# Side-chain swaps in a minibinder for an excisionase family protein

## The starting design

The starting design is an 80-residue helical minibinder that does not settle into any well-defined position on its target, an excisionase family DNA-binding protein from Candidatus Magnetobacterium casensis. All structures and binding effects described here are computed, not measured.

Target sequence: MIKKTPPRPNAAVLSPGEACYVLGLSWNTLRPLLISGEIRHKRIGTRYIIPQQAIDDYLQSDVDRARAFAKTIIRGVK

Starting binder sequence: SFLREFSRLKDEVRDAANAGDADAAADALERAFDLVERELRENPNEPYRPEEDGNGPSGPIAYKRAIIRQLYDLLAELAQ

Predicted starting complex, target first:
Amino acid sequence: MIKKTPPRPNAAVLSPGEACYVLGLSWNTLRPLLISGEIRHKRIGTRYIIPQQAIDDYLQSDVDRARAFAKTIIRGVK
Amino acid sequence: SFLREFSRLKDEVRDAANAGDADAAADALERAFDLVERELRENPNEPYRPEEDGNGPSGPIAYKRAIIRQLYDLLAELAQ
Repeated sequence: MIKKTPPRPNAAVLSPGEACYVLGLSWNTLRPLLISGEIRHKRIGTRYIIPQQAIDDYLQSDVDRARAFAKTIIRGVK
Repeated sequence: SFLREFSRLKDEVRDAANAGDADAAADALERAFDLVERELRENPNEPYRPEEDGNGPSGPIAYKRAIIRQLYDLLAELAQ
């Protein structure tokens, strides 16, 4: 079980608990994002290490996906 | 500021979509996406604090997620 943990200010890397805390996600939601590679991470033994930049990149890719989705909606606007 | 402008653009998208003006809706949506990307780039440390009990997620990541969430809510509304 992953406990949500507030990270230190300006932490460069986050644990799963810290990432769950800052993203407002449960582990059950975060884990598929890590495993699918949508959020980049490093695995050292049983530990996940999530760079802050990986979270920032995920948010940017989310905007990119939303923009692509908007294009499909526009074709249906009448 | 940002929230006020974003709300205005969301209304513009809704009005154009309700009028069946796909070109106007696409234009307003593109401007809304540009505004969001600018806000994310220019305010990397903007804090977000939920109004509940103060124990929820906060800080710039939570702020960025909240802004992106509003985009998806608008798109879901249009896609129904």

Each variant is made from, and compared with, the best design so far, called the parent. Swaps are always in the binder.

## Helices 2 and 3 of the binder

The first variant pairs F33L in helix 2 with A79F in helix 3, and the predicted effect is negative. Neither it nor its parent docks reliably, so there are no contacts to explain the decline.

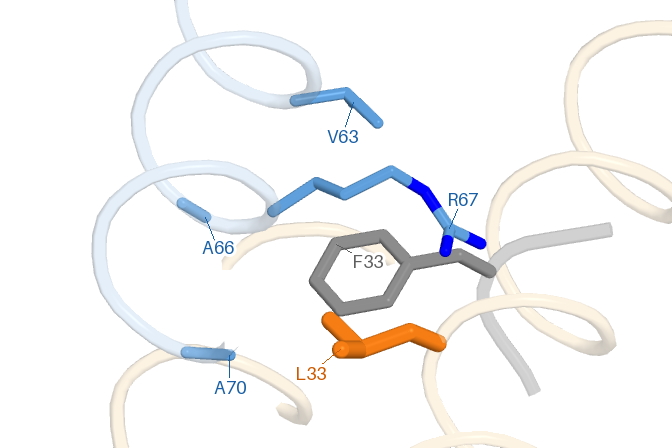
F33L near target Val63, Ala66, Arg67 and Ala70, with the old side chain in gray, the new one in orange and target residues in blue. These views use one predicted model apiece and draw its polar contacts as dashes; the text goes by what most predictions agree on, which may be fewer bonds.

E30T in helix 2 and Y72R in helix 3 together have a positive predicted effect, and this variant becomes the parent. A defined complex now appears. Binder Arg72 forms a salt bridge with target Asp62, hydrogen-bonds to its backbone and rests on Ala66, although the target's like-charged Arg65 is close. Binder Thr30 only grazes target Arg67. The new charge pair, which tyrosine cannot form, may help place the binder, but neither swap is tested alone.

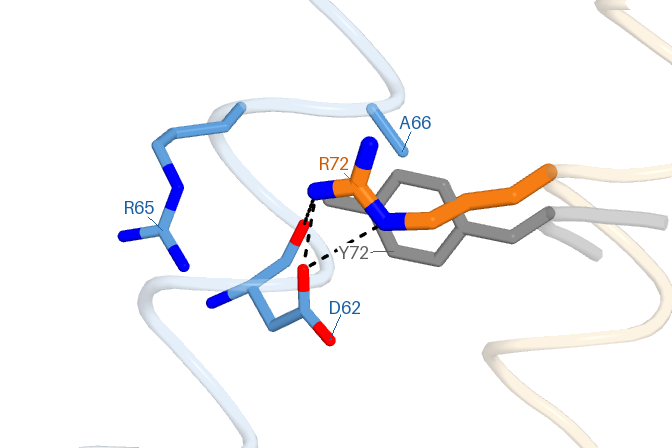
Y72R with target Asp62, Arg65 and Ala66.

With A26L in helix 2 and A62R in helix 3, the predicted effect is roughly neutral, and the parent stays. Binder Ala26 lies against target Ile74, whereas leucine lies against Arg75. Binder Ala62 brushes target Val22, but its arginine replacement finds no lasting partner, and binder Ala22 leaves target Val77. The larger side chains appear to rearrange contacts for no net gain.

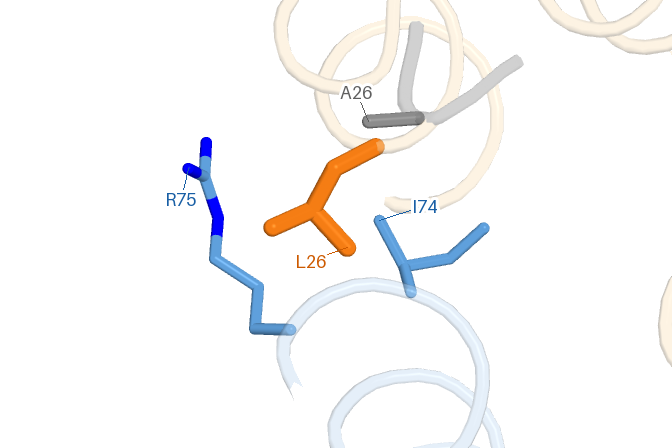
A26L with target Ile74 and Arg75.

## The middle and start of binder helix 2

Combining F33L with E37R has a strongly negative predicted effect, and the binder no longer holds a clear position. In the parent, Phe33 covers target Val63, Ala66, Arg67 and Ala70. Binder Glu37 hydrogen-bonds to target Gln60, leans on Val63 and pairs with Arg67, despite the nearby acidic Asp64. Leucine offers less surface than the ring, and arginine would put a positive charge next to target Arg67. Either could be responsible.

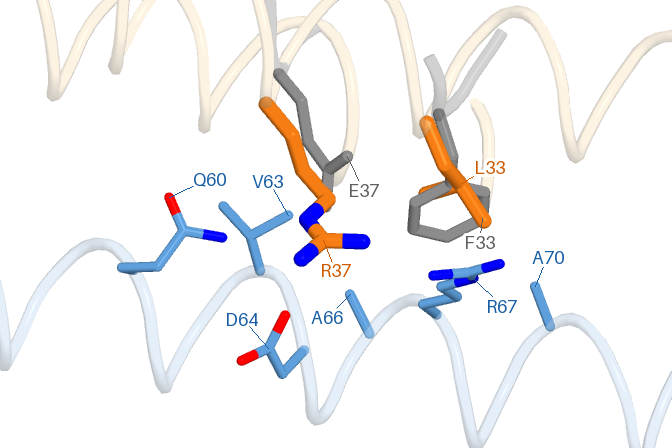
E37R and F33L with target Gln60, Val63, Asp64, Ala66, Arg67 and Ala70.

The predicted effect of E37K, Y48F and A76E is also strongly negative, with no dependable docking. Neither binder Tyr48, in the loop between helices 2 and 3, nor Ala76, in helix 3, touches the target consistently in the parent. Suspicion therefore falls on lysine, which cannot keep the salt bridge to target Arg67, though the other swaps may matter too.

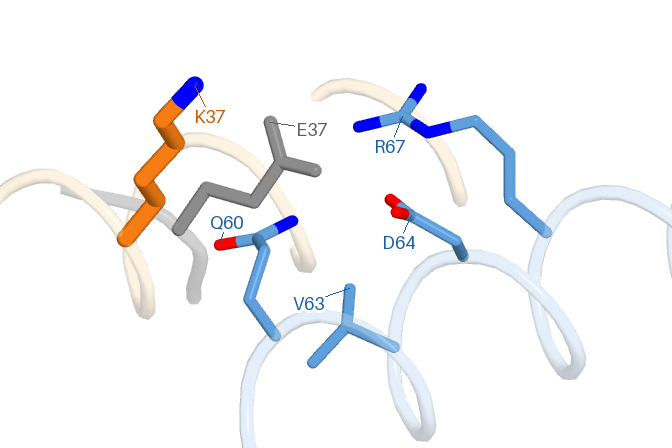
E37K, overlaid on the parent's pose, with target Gln60, Val63, Asp64 and Arg67.

For F33S with Y48M, the predicted effect is negative and the placement becomes uncertain. Small, polar serine would leave much of the target surface from Val63 to Ala70 uncovered. That is the likelier cause, since binder Tyr48 has no stable target contact to lose at this stage.

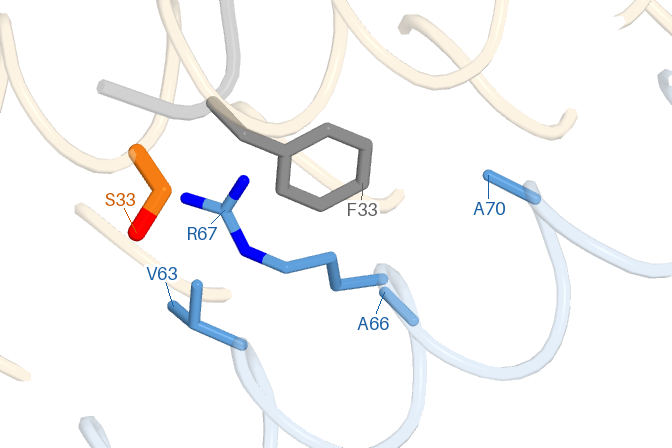
F33S, overlaid on the parent's pose, with target Val63, Ala66, Arg67 and Ala70.

A26W, made alone, has a positive predicted effect and is carried forward. Where alanine meets only target Ile74, tryptophan spreads across Ala70, Lys71, Ile74 and Arg75. Its broad ring suits both the nonpolar residues and the hydrocarbon stems of lysine and arginine, a reach that the earlier leucine lacks. Nearby, binder Asp23 gains a salt bridge to target Arg75, binder Leu29 shifts from target Ile74 to Ala70, and binder Ala22 parts from target Val77.

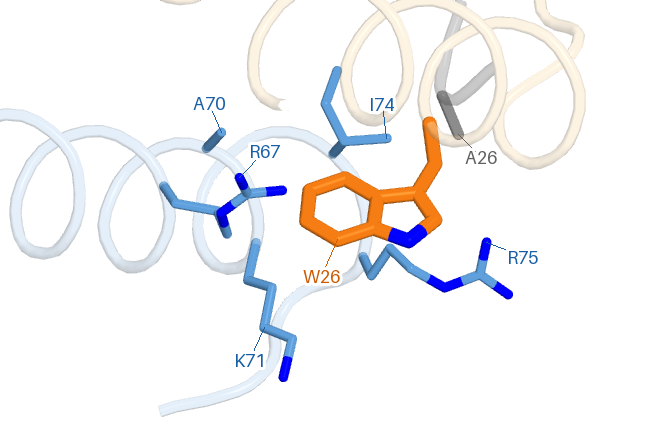
A26W with target Arg67, Ala70, Lys71, Ile74 and Arg75.

A25I with E37D gives a large negative predicted effect, leaving no reliable complex. In the parent, binder Ala25 only just reaches target Ile74, and branched isoleucine may crowd this spot or the binder's own core. Aspartate keeps the charge of Glu37 but may be too short to reach target Arg67. The pair does not reveal which swap matters.

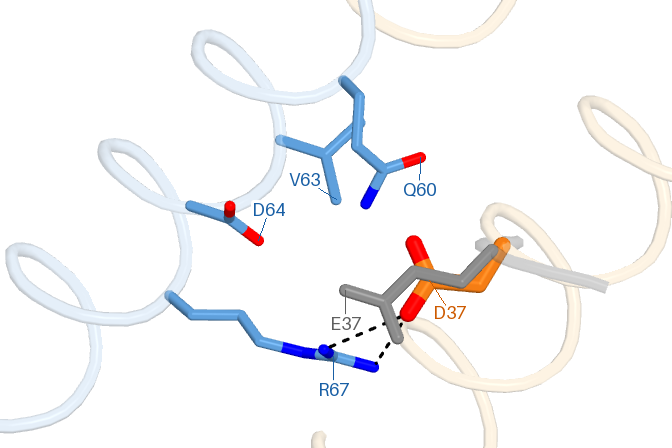
E37D with target Gln60, Val63, Asp64 and Arg67.

## Binder helix 3, the loop and their helix 2 neighbors

F33L, R72N and L75Y together have a strongly negative predicted effect, and docking becomes indeterminate. The ring of binder Phe33 is removed, and neutral asparagine cannot preserve the salt bridge from binder Arg72 to target Asp62. Binder Leu75, which nestles among target Ala66, Phe69, Ala70 and Ile73, becomes a bulkier tyrosine that may not fit. The damage cannot be assigned to one swap.

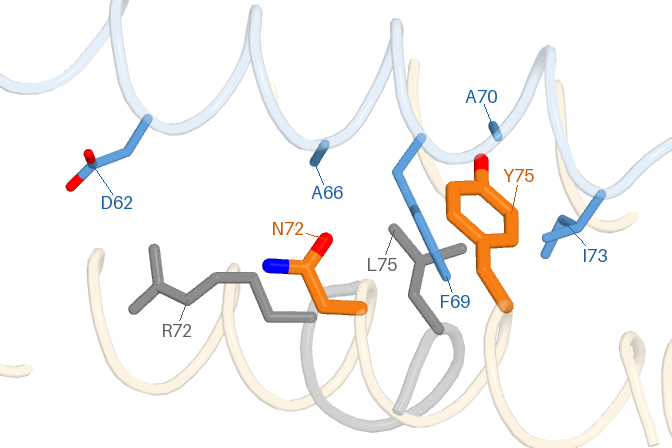
L75Y and R72N with target Asp62, Ala66, Phe69, Ala70 and Ile73.

The predicted effect is strongly negative for Y63F with R65E, both in helix 3, and the binder has no settled position. In the parent, Tyr63 makes no persistent target contact, while binder Arg65 skims target Leu23, Leu25 and Leu59. Glutamate would bring a negative charge close to these leucines, which may be costly, but such light contacts do not fully explain so large a drop.

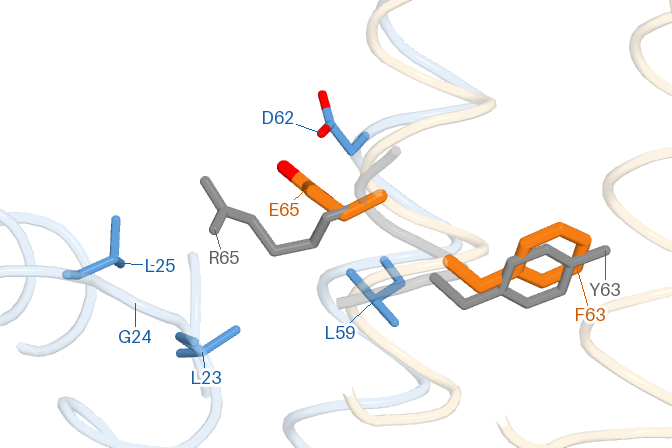
R65E and Y63F, overlaid on the parent's pose, with target Leu23, Gly24, Leu25, Leu59 and Asp62.

W26Y with the loop swap P47L has a negative predicted effect, although the binder stays docked. Tyrosine keeps target Lys71 and Ile74 but gives up Ala70 and Arg75. Binder Pro47 sits against target Pro9 and Asn10, and leucine holds on to neither. The salt bridge from binder Asp23 to target Arg75 and the contact of binder Leu29 with target Ala70 also disappear. Binder Arg65 settles onto target Leu59, apparently too little to compensate.

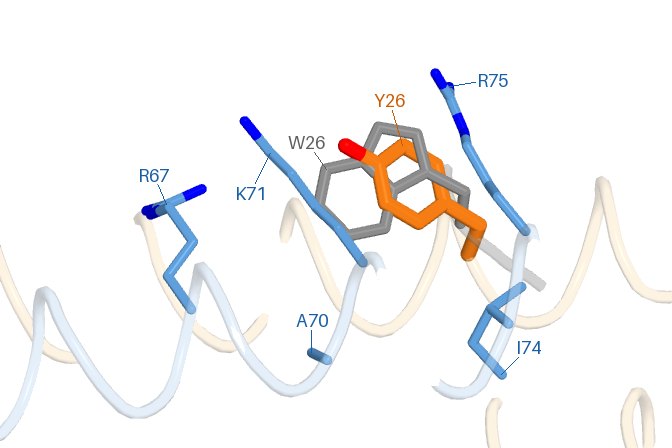
W26Y with target Arg67, Ala70, Lys71, Ile74 and Arg75.

L29Y in helix 2 and N45R in the loop produce a large negative predicted effect, with no trustworthy placement. Binder Leu29 rests on target Ala70, where tyrosine may be too large. Binder Asn45 hydrogen-bonds to target Asp56, and although arginine could complement that acid, its length may not suit the site. Both explanations are tentative.

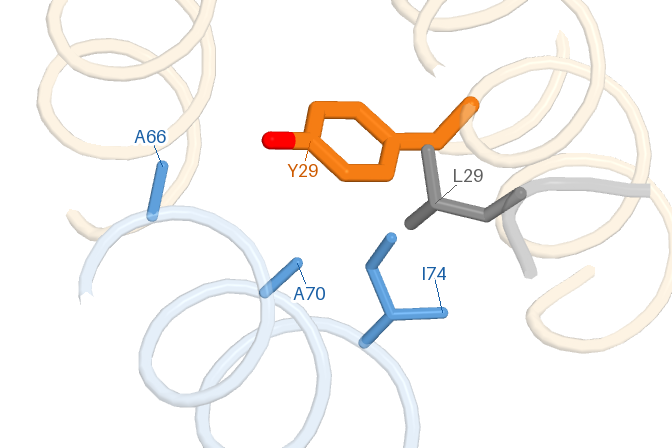
L29Y with target Ala66, Ala70 and Ile74.

For E37D, R65P and L75G, the predicted effect is positive, and all three pass into the parent. Binder Pro65 sits against target Leu23 and Leu59, which arginine only skims, and its compact, uncharged ring plausibly suits them. The other swaps shed contacts. Binder Asp37 keeps the hydrogen bond to target Gln60 and remains near Asp64, but loses Val63 and the Arg67 salt bridge. Binder Gly75 gives up leucine's packing and merely brushes target Ile73 and Ile74.

Elsewhere, binder Leu40 gains target Leu59 and Val63, and binder Asn45 trades its hydrogen bond to target Asp56 for packing on Gln52. Binder Leu29 and Phe33 lose target Ala70 and Val63, respectively. The binder seems to reseat itself, and no single swap can take the credit. Aspartate at position 37, earlier part of a negative variant, is evidently tolerated in this setting.

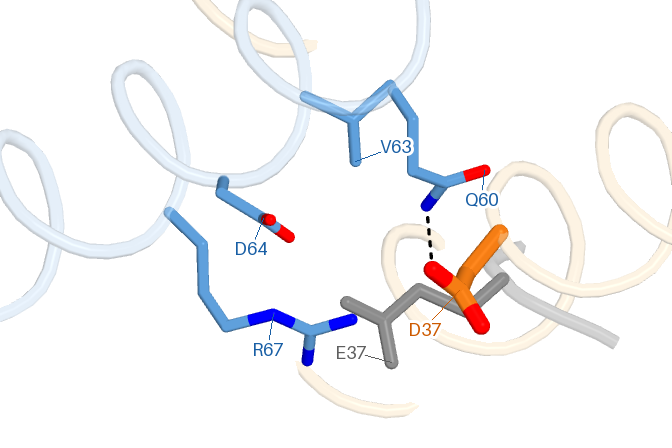
E37D with target Gln60, Val63, Asp64 and Arg67.

W26E with L40W, both in helix 2, has a strongly negative predicted effect, and the defined complex is lost. Glutamate might attract target Lys71 and Arg75, but it cannot cover the surface that tryptophan does. Binder Leu40 fits against target Leu59, Gln60 and Val63, where a tryptophan may be too bulky.

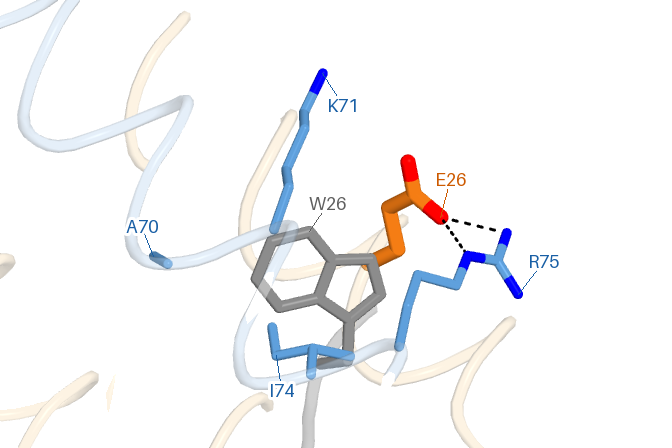
W26E with target Ala70, Lys71, Ile74 and Arg75.

A strongly negative predicted effect also follows F33K with A79D, again without reliable docking. Binder Phe33 lies on target Ala66, Arg67 and Ala70, and binder Ala79 on target Ile73. Both swaps put charge into largely nonpolar contacts, and lysine may additionally be repelled by target Arg67.

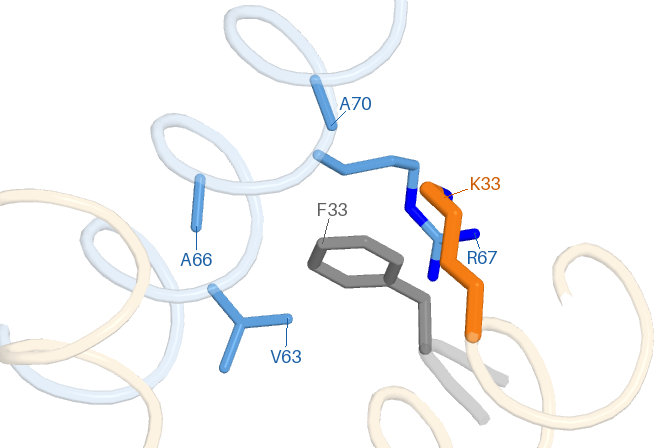
F33K, overlaid on the parent's pose, with target Val63, Ala66, Arg67 and Ala70.

D37Q with N45L has a positive predicted effect, and both swaps are kept. Binder Gln37 gives up aspartate's hydrogen bond to target Gln60 and bonds instead to Asp64 and Arg67. A neutral amide can both donate and accept hydrogen bonds, which suits this mixed-charge pair and removes the repulsion from Asp64. Binder Leu45 retains asparagine's packing on target Gln52 and its backbone hydrogen bond to Asp56, and adds nonpolar contact with Ile55.

The loop also rearranges. Binder Gly59 and Ile61 form backbone hydrogen bonds with target Tyr21 and Val22, respectively, and binder Pro50 meets target Pro9, while binder Pro47 leaves target Pro7 and Val22. Either swap, or both, may drive the gain.

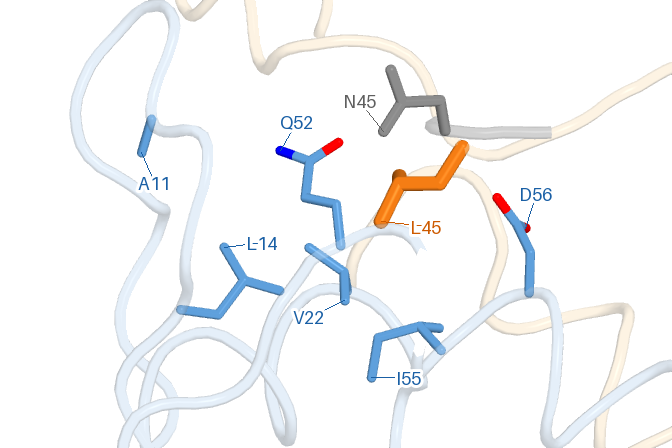
N45L with target Ala11, Leu14, Val22, Gln52, Ile55 and Asp56.

## The whole interface

This last variant is the best overall, carrying A26W, E30T, E37Q, N45L, R65P, Y72R and L75G. It is predicted to be far better than the starting design, and its interface is modelled with confidence.

Final binder sequence: SFLREFSRLKDEVRDAANAGDADAAWDALTRAFDLVQRELRENPLEPYRPEEDGNGPSGPIAYKPAIIRQLRDLGAELAQ

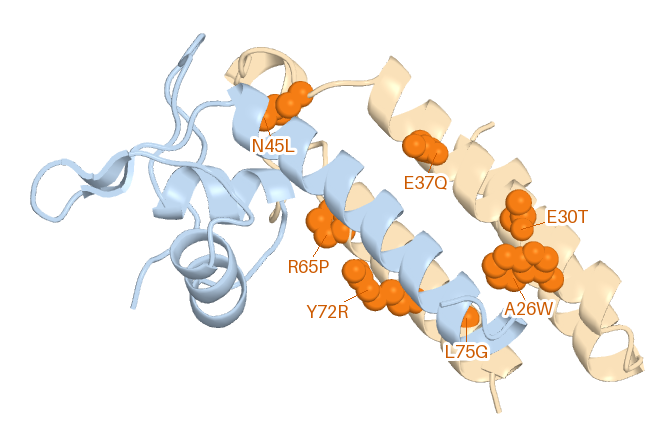
The final complex, with the target in pale blue, the binder in pale orange and side chains that differ from the start as orange spheres.

## What the target wants from a binder

The predictions favor broad nonpolar coverage of the target's helical surface from Leu59 to Arg75. Tryptophan at binder position 26, spanning target Ala70 to Arg75, has the clearest support because it is tested alone. Phenylalanine at 33 and leucine at 40 continue the strip, with Ile68, Leu78 and Ala79 contributing from helix 3. Binder Pro65 covers target Leu23, Leu25 and Leu59, and binder Leu45 reaches target Gln52 and Ile55.

Among polar contacts, the models favor arginine at binder position 72 for target Asp62 and a neutral amide at 37 between target Asp64 and Arg67, with binder Asp34 supplying a salt bridge to Arg67. Binder Pro47, Tyr48 and Pro50 lie along the target's N-terminal loop, while the backbone of binder Gly59, Ile61 and Ala62 bonds to target Tyr21 and Val22.

The predictions disfavor variants that replace binder Phe33, trade Trp26 for tyrosine or glutamate, place a positive charge at 37 or an acid at 65 or 79, or add bulk at 25, 29, 40 or 75. Each of these swaps comes with others, so they are cautions rather than separately established rules.